Side-chain changes in a minibinder designed against a bacterial pyrophosphokinase

The target, bacterial 2-amino-4-hydroxy-6-hydroxymethyldihydropteridine pyrophosphokinase, has the sequence: MGILAYIAVGSNLANPLNQVTTAFNEIGNMPKSKLIKKSSCYSSSPLGYKDQPDFVNAVVSIETELSPHELLLELQMIESSHKRERSFPNAPRTLDLDILLYGDLRIDEPKLTIPHPRMHERTFVIFPLQEINENISVPPFGDIAKIAKGLDPENTKRITL

The starting design, a minibinder of 89 residues, has the sequence: RVRLRDLSPEAQEDVREFVREFQENPDVSRAQLFRGLMLLFRVNADNLRAELGALVDEEDLDDAVLEVDLSEFGDDGVTFDFSWAEINR

This is the structural model for those sequences.
Amino acid sequence: MGILAYIAVGSNLANPLNQVTTAFNEIGNMPKSKLIKKSSCYSSSPLGYKDQPDFVNAVVSIETELSPHELLLELQMIESSHKRERSFPNAPRTLDLDILLYGDLRIDEPKLTIPHPRMHERTFVIFPLQEINENISVPPFGDIAKIAKGLDPENTKRITL
Amino acid sequence: RVRLRDLSPEAQEDVREFVREFQENPDVSRAQLFRGLMLLFRVNADNLRAELGALVDEEDLDDAVLEVDLSEFGDDGVTFDFSWAEINR
């Protein structure tokens, strides 16, 4: 029916845990799409930015009949709706949605690269992705267990609810 | 009925910036733009409720409709209607 795709969700908004979980609902409501799994939320601190608030990150999987470009457009509309909140009081600052994987496809275009080109370097992507699919392969870097072993876990902690 | 121009200048500009961001993409359909604007209003529902409350009586709020006329964006004769009840779901 549809293709299994993985989306990274990140926020440093005033209530980032709520913003990430709200984004799960918005992603699940995209046309021709069904939310399959969602990871725990993870807290991370940006390296070299001592005064920055922590980010909250998660990964979701969806089954979708949207093409990769249609999926990108829907995610961009979700992001843009959150950017414009500051024209209303209590507006959030940032929500980031990235396509990590789309089935087995490889795409390398100016505005769309799949698999995401830097996901293998990011604990805040790899750890939640590993949580929802411990056996996934991330070409060309290999299986997720191997990728995760090469990363320093100190800056990324799962948030227990 | 409430029109986009009846809202605060800040809310008007946010809607205009949203539409302009996506109208340059020839692959964006009217249906996609409608859903995008619905998302924008849902994310900002508390502030929109306050603006609508200043414009309509409380008993009429559940039946309120916000009109966004696309003529100013070059799509003459096209108007989107957003019911408050659907936004506030």
């Amino acid at each position: 029916m549809g293709i299994l795709a993985y989306i990274a969700v990140g926020s440093n908004l005033a209530n980032p845990l709520n913003q990430v979980t709200t984004a799960f609902n918005e992603i699940g409501n995209m046309p021709k799409s069904k939310l399959i799994k969602k990871s725990s939320c993870y807290s991370s601190s940006p390296l070299g930015y001592k005064d920055q608030p922590d980010f909250v990150n998660a990964v979701v999987s969806i089954e979708t009949e949207l093409s990769p470009h249609e999926l990108l457009l829907e995610l961009q509309m979700i992001e843009s709706s959150h950017k414009r909140e500051r024209s209303f009081p209590n507006a959030p600052r940032t929500l980031d949605l990235d396509i990590l994987l789309y089935g087995d496809l490889r795409i390398d275009e100016p505005k769309l690269t799949i698999p995401h080109p830097r996901m293998h370097e990011r604990t805040f992507v790899i750890f939640p992705l590993q949580e929802i699919n411990e056996n996934i392969s991330v070409p060309p870097f290999g299986d997720i267990a191997k990728i995760a072993k090469g990363l320093d876990p100190e800056n990324t902690k799962r948030i227990t609810l | 009925r409430v029109r986009l121009r009846d809202l605060s200048p800040e809310a008007q500009e946010d809607v205009r910036e949203f539409v302009r961001e996506f109208q340059e993409n020839p692959d964006v359909s009217r249906a996609q733009l409608f859903r995008g604007l619905m998302l924008l209003f849902r994310v900002n529902a508390d502030n929109l409720r306050a603006e609508l409350g200043a414009l309509v009586d409380e008993e009429d709020l559940d039946d309120a409709v916000l009109e966004v006329d696309l003529s100013e964006f070059g799509d003459d004769g096209v108007t989107f209607d957003f019911s408050w009840a659907e936004i506030n779901r």

The site comprises the target helix from L73 to H82, the loop that follows it, and nearby residues such as P31. The binder meets this surface mainly with its first two helices. All structures and binding outcomes here are computed, and none has been measured. Each mutant is compared with its parent, the best design so far, initially the starting design.

The first mutant combines D14S and V28K. In the parent, D14 on helix 1 rests against target R84, and the loop residue V28 against target L73. The pair can be regarded as a large downgrade to predicted binding, and the parent is kept. No reliable pose emerges. Lysine may be unwelcome beside a nonpolar leucine, but the effect of the serine cannot be separated from it.

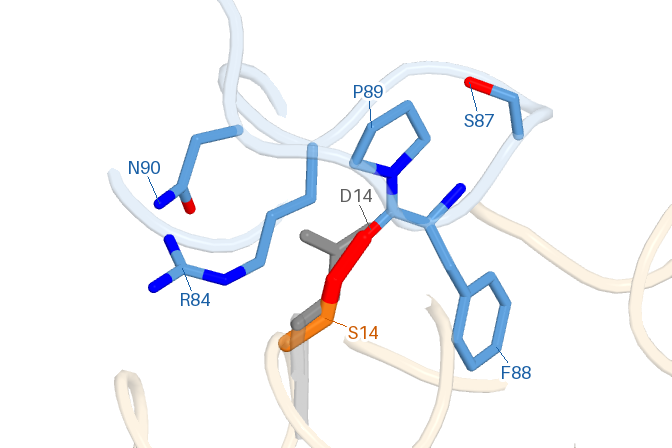
D14S near target R84 and S87 to N90, with the old side chain in gray, the new one in orange and target residues in blue. Here and below, any dashes link polar atoms that lie close in one sampled model; the description keeps to bonds found in a majority of the models.

Q32E and V43A both alter helix 2, where Q32 grazes target L73, E74 and M77, and V43 packs against target S81 and H82. Introduced into this binder, they are a setback for predicted binding and are discarded. The mutant has no dependable placement. Glutamate could repel target E74, while alanine offers less surface than valine.

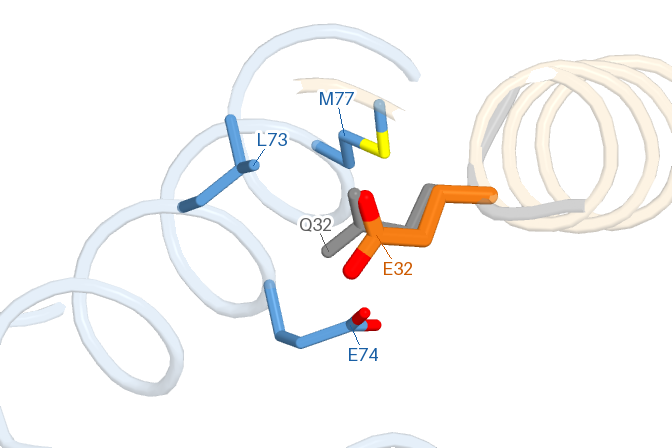
Q32E, laid onto the parent's pose, with target L73, E74 and M77.

The next mutant carries F22E and L39A. F22, on helix 1, covers target L73, Q76, M77 and S80, and L39, on helix 2, meets target I78 and S81. The computed result is a large loss in affinity, so the parent stands. The binding geometry becomes uncertain, plausibly because both changes remove hydrophobic surface and one puts a charge beside leucine and methionine.

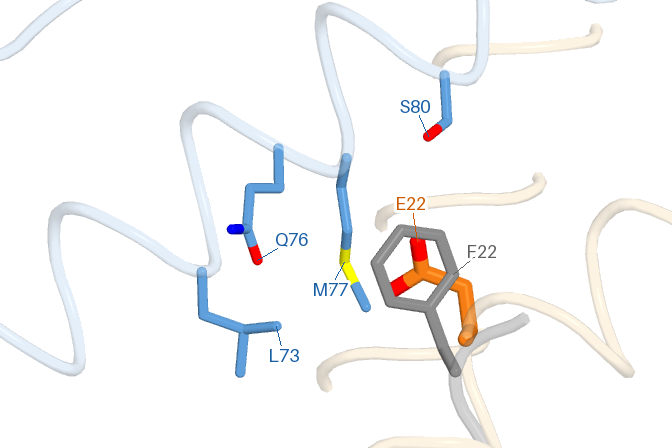
F22E, laid onto the parent's pose, with target L73, Q76, M77 and S80.

V43N alone replaces the valine that lies against target S81 and H82. The change is predicted to help binding greatly, and this mutant becomes the parent. N43 stays against H82 and forms hydrogen bonds to target E26 and S81. Elsewhere, binder Q32 settles onto target M77 as binder F18 leaves it. The gain probably arises because this part of the target is polar, with partners that an amide can satisfy and a valine cannot.

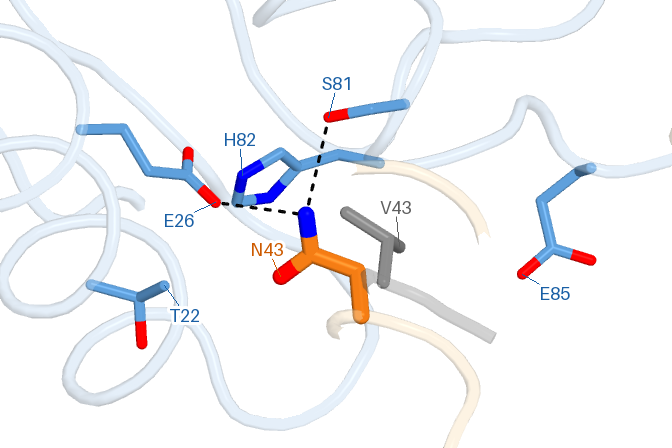
V43N with target T22, E26, S81, H82 and E85.

E13D and R35H follow. E13, on helix 1, has no persistent target contact, whereas R35, on helix 2, leans on target P31 and forms a salt bridge with target E74. This pair amounts to a downgrade in modelled binding and is not retained. D13 only brushes target R86, and H35 loses its hold on the target. The missing salt bridge is the likelier cause, since histidine is shorter than arginine and mostly uncharged.

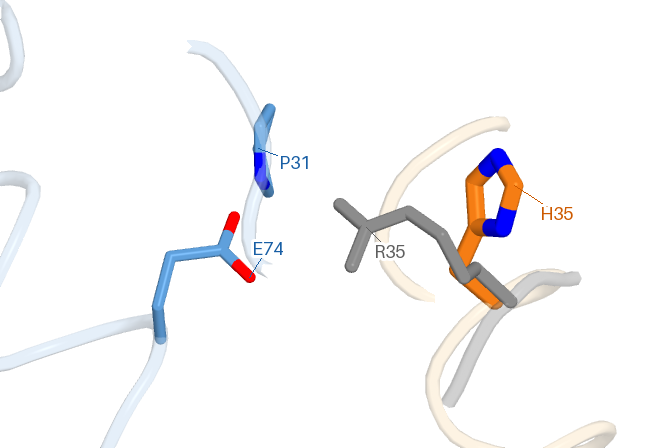
R35H with target P31 and E74.

Another mutant joins F22V to G36H. F22 spans target L73, Q76, M77 and S80, and G36, on helix 2, lies just within reach of target S81. Together the changes are a severe setback for predicted binding, leaving the parent in place. No trustworthy pose is obtained. Valine may cover too little of the patch, histidine may crowd the space between the helices, or both.

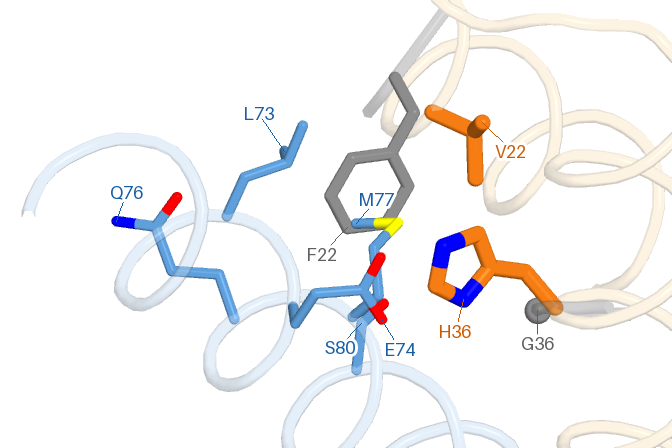
F22V and G36H with target L73, E74, Q76, M77 and S80.

N47D changes a helix 2 residue that has no stable contact with the target. The calculation indicates no real difference in affinity, and N47 is kept. D47 makes only glancing contact with target R86, presumably too little for the opposite charges to matter.

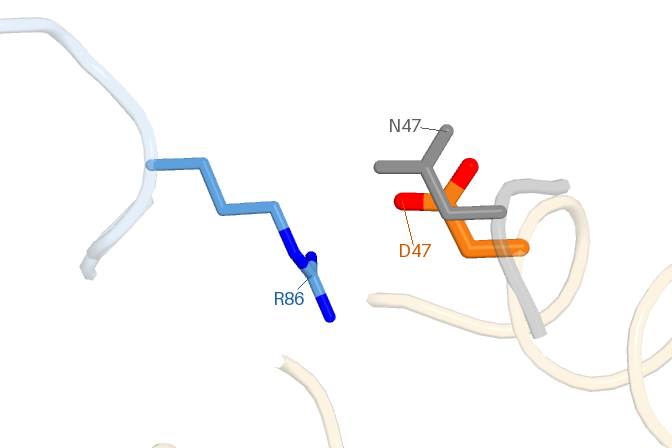
N47D with target R86.

D14L is then paired with F82Y. In the current parent, D14 lies against target K83 and forms salt bridges with K83 and R86, while F82, on the binder's second strand, has no lasting target contact. The changes help predicted binding, and both are carried forward. L14 packs along target K83, R84 and E85, and Y82 stays off the target. Binder E21 gains a salt bridge to K83, and binder N43 and N44 gain hydrogen bonds to the backbone of target S81 and K83, respectively. Leucine may suit the aliphatic stems of these charged loop residues, although an indirect contribution from Y82 cannot be excluded.

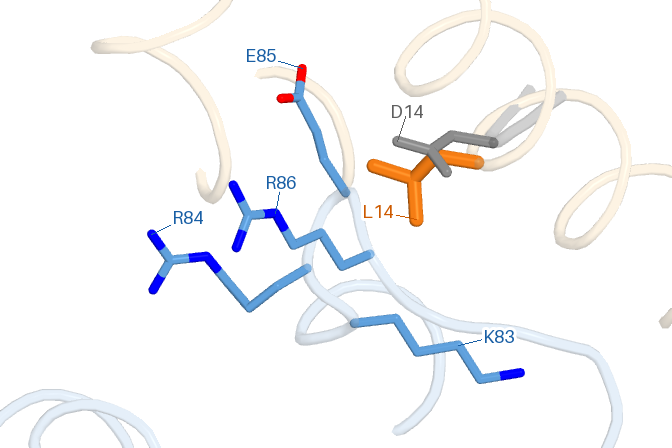
D14L with target K83, R84, E85 and R86.

F22I and Q32W act on the same patch. F22 covers target L73, Q76, M77 and S80, and Q32 now hydrogen-bonds to target E74 and rests on M77. The combination is best read as a major downgrade to predicted binding and is dropped. W32 contacts L73, E74 and M77 and keeps a hydrogen bond to E74, but I22 retains only M77, and binder V28 loses L73. Lost coverage at position 22 is a plausible cause, though the bulk of tryptophan could also shift the binder.

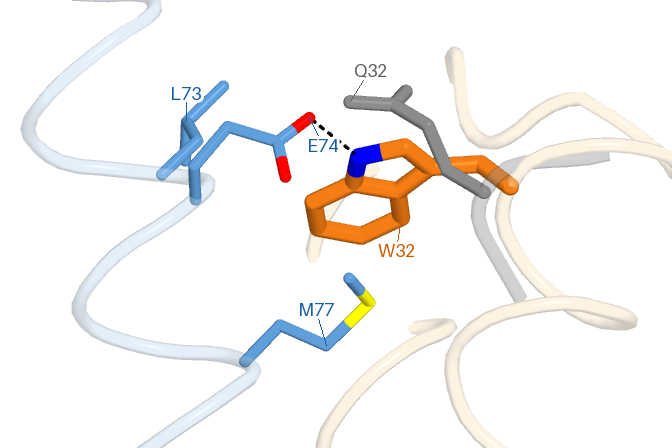
Q32W with target L73, E74 and M77.

F18Q is tested with Q32N. F18, on helix 1, sits against target M77, S80 and S81 in this parent, and Q32 engages E74 and M77. In this binder the pair is a large setback for computed binding, and neither change is adopted. The complex cannot be placed with confidence. Glutamine gives up a broad nonpolar ring, and asparagine may be too short to reach E74.

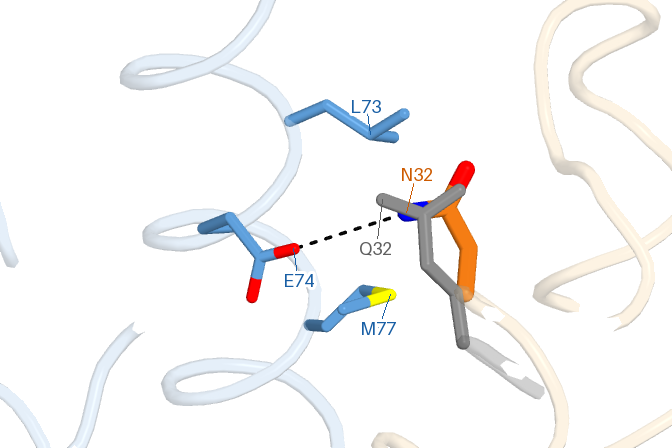
Q32N with target L73, E74 and M77.

F22H and N47L come next. F22 again covers target L73, Q76, M77 and S80, while N47 in this parent touches and hydrogen-bonds to target E85. The prediction is a loss in affinity, so the parent remains. H22 keeps M77 and S80, adding a hydrogen bond to the serine, but gives up L73 and Q76, and L47 disengages. Binder L14, Q32 and N44 also lose contacts, although V28 and L39 gain some. A smaller, more polar ring probably replaces phenylalanine incompletely, but N47L may share the responsibility.

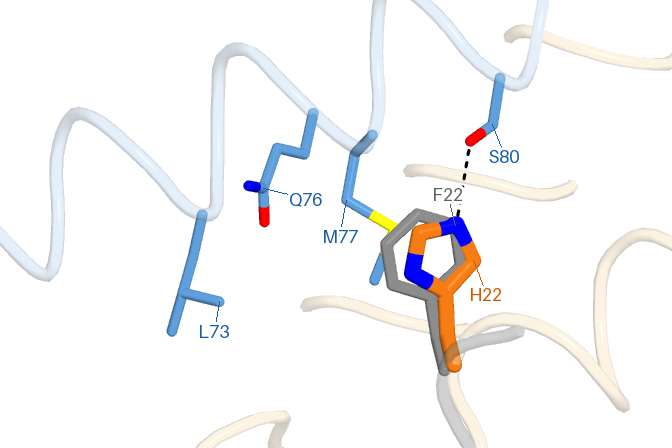
F22H with target L73, Q76, M77 and S80.

N47D is revisited in this parent, where the asparagine bonds to target E85. The change is neutral for predicted binding and is not taken up. D47 makes no persistent contact and binder N44 loses its backbone hydrogen bond to target K83, while binder V28 and L39 pick up target M77 and I78, respectively. Either these shifts offset one another or the bond to E85 contributes little.

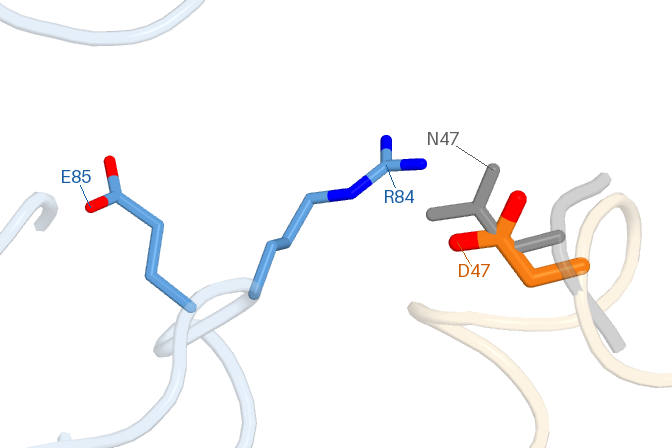
N47D with target R84 and E85.

G36Y alone replaces the helix 2 glycine that skims target M77 and S81. It ranks as a large downgrade to modelled binding, and glycine is retained. Y36 hydrogen-bonds to target E74 and lies on M77, which binder L39 also reaches. However, binder Q32 loses both of those partners, and binder L14 loses target R84. The tyrosine seems to displace existing interactions, suggesting that this position has little spare room.

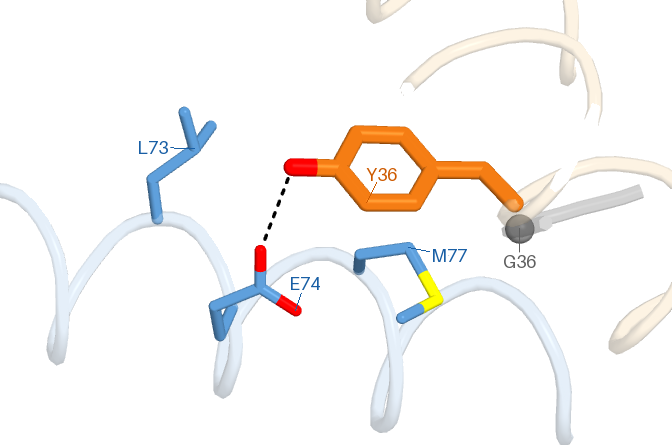
G36Y with target L73, E74 and M77.

L14E and E17Q both fall on helix 1, where L14 packs along target K83, R84 and E85 and E17 has no consistent contact. Introduced together, they set predicted binding back and are discarded. E14 merely brushes target R86, Q17 stays unengaged, and binder N43 and N44 lose their hydrogen bonds to the target backbone. This largely reverses what accompanied D14L, supporting the inference that the loop favors nonpolar packing at position 14 despite its many basic residues.

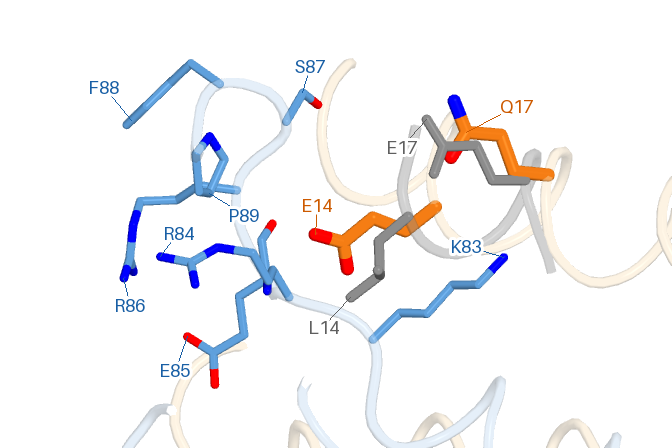
L14E and E17Q with the target loop from K83 to P89.

E10K is combined with F18N. E10, on helix 1, has only marginal contact with target E85, whereas F18 lies against target M77, S80 and S81. The expected result is a large loss in affinity, and the parent is unchanged. No convincing pose is found. As with F18Q, an amide replaces the ring, which points toward position 18, though a lysine near the basic loop could also be unfavorable.

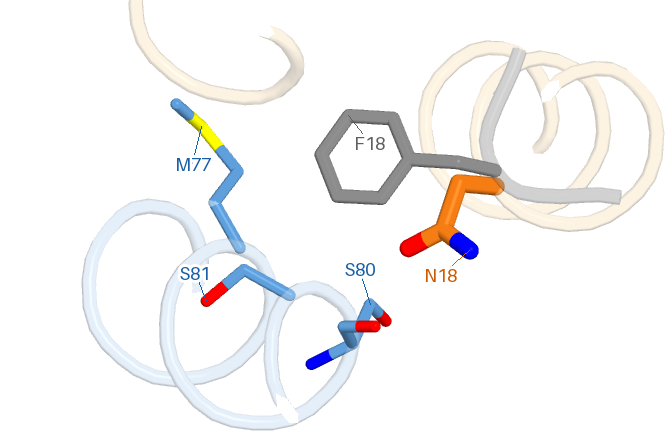
F18N with target M77, S80 and S81.

E10W is combined with Q32F. E10 just reaches target E85, and Q32 bonds to target E74 and rests on M77. The changes help predicted binding, and both are kept. W10 forms a hydrogen bond to the backbone of target R84, and F32 packs against L73, E74 and M77. Binder R35 gains M77, while binder L14 loses R84. Added nonpolar coverage may outweigh the lost bond to E74, but the credit cannot be divided between the changes. F32 makes much the same contacts as W32 did, so the contrast between those mutants may lie in the retention of F22.

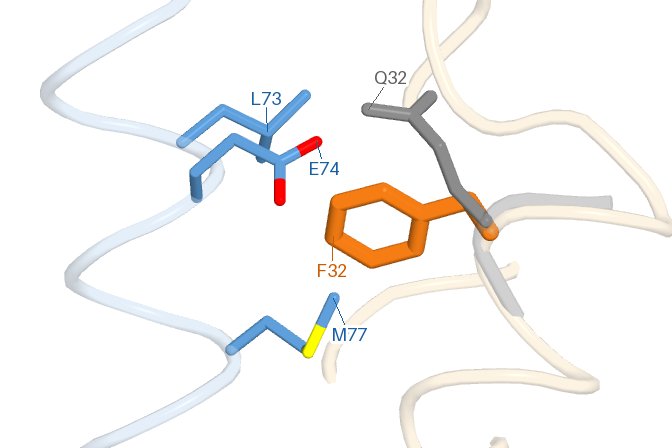
Q32F with target L73, E74 and M77.

This mutant is the best design overall. It carries E10W, D14L, Q32F, V43N and F82Y, has a confidently modelled interface, and is predicted to bind far better than the starting design. Its sequence is: RVRLRDLSPWAQELVREFVREFQENPDVSRAFLFRGLMLLFRNNADNLRAELGALVDEEDLDDAVLEVDLSEFGDDGVTFDYSWAEINR

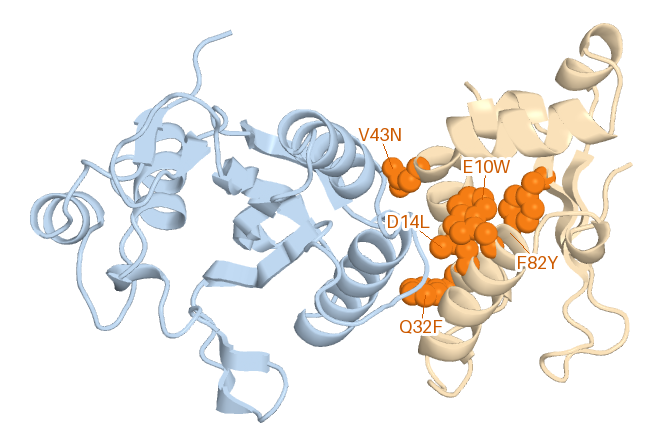
The final complex, with the target in pale blue, the binder in pale orange and the side chains that differ from the start as orange spheres.

On the target helix, the predictions favor aromatic coverage, with binder F22 and F32 over target L73 and M77, and binder F18 against target S80 and S81. Every mutant replacing F18 or F22 fares worse, although each also carries another change. Charged partners appear useful alongside these rings, with binder R35 paired to target E74 and binder E21 to target K83.

Toward the end of that helix, the predictions favor asparagine at binder position 43, bonding to target E26 and S81, the only gain traced to a single change. Along the target loop they favor leucine at position 14 and, more tentatively, tryptophan at position 10, with N44 bonding to the backbone of target K83. Position 47 accepts asparagine or aspartate about equally. They disfavor bulk at position 36, smaller or polar replacements for F18 and F22, and the loss of arginine at position 35.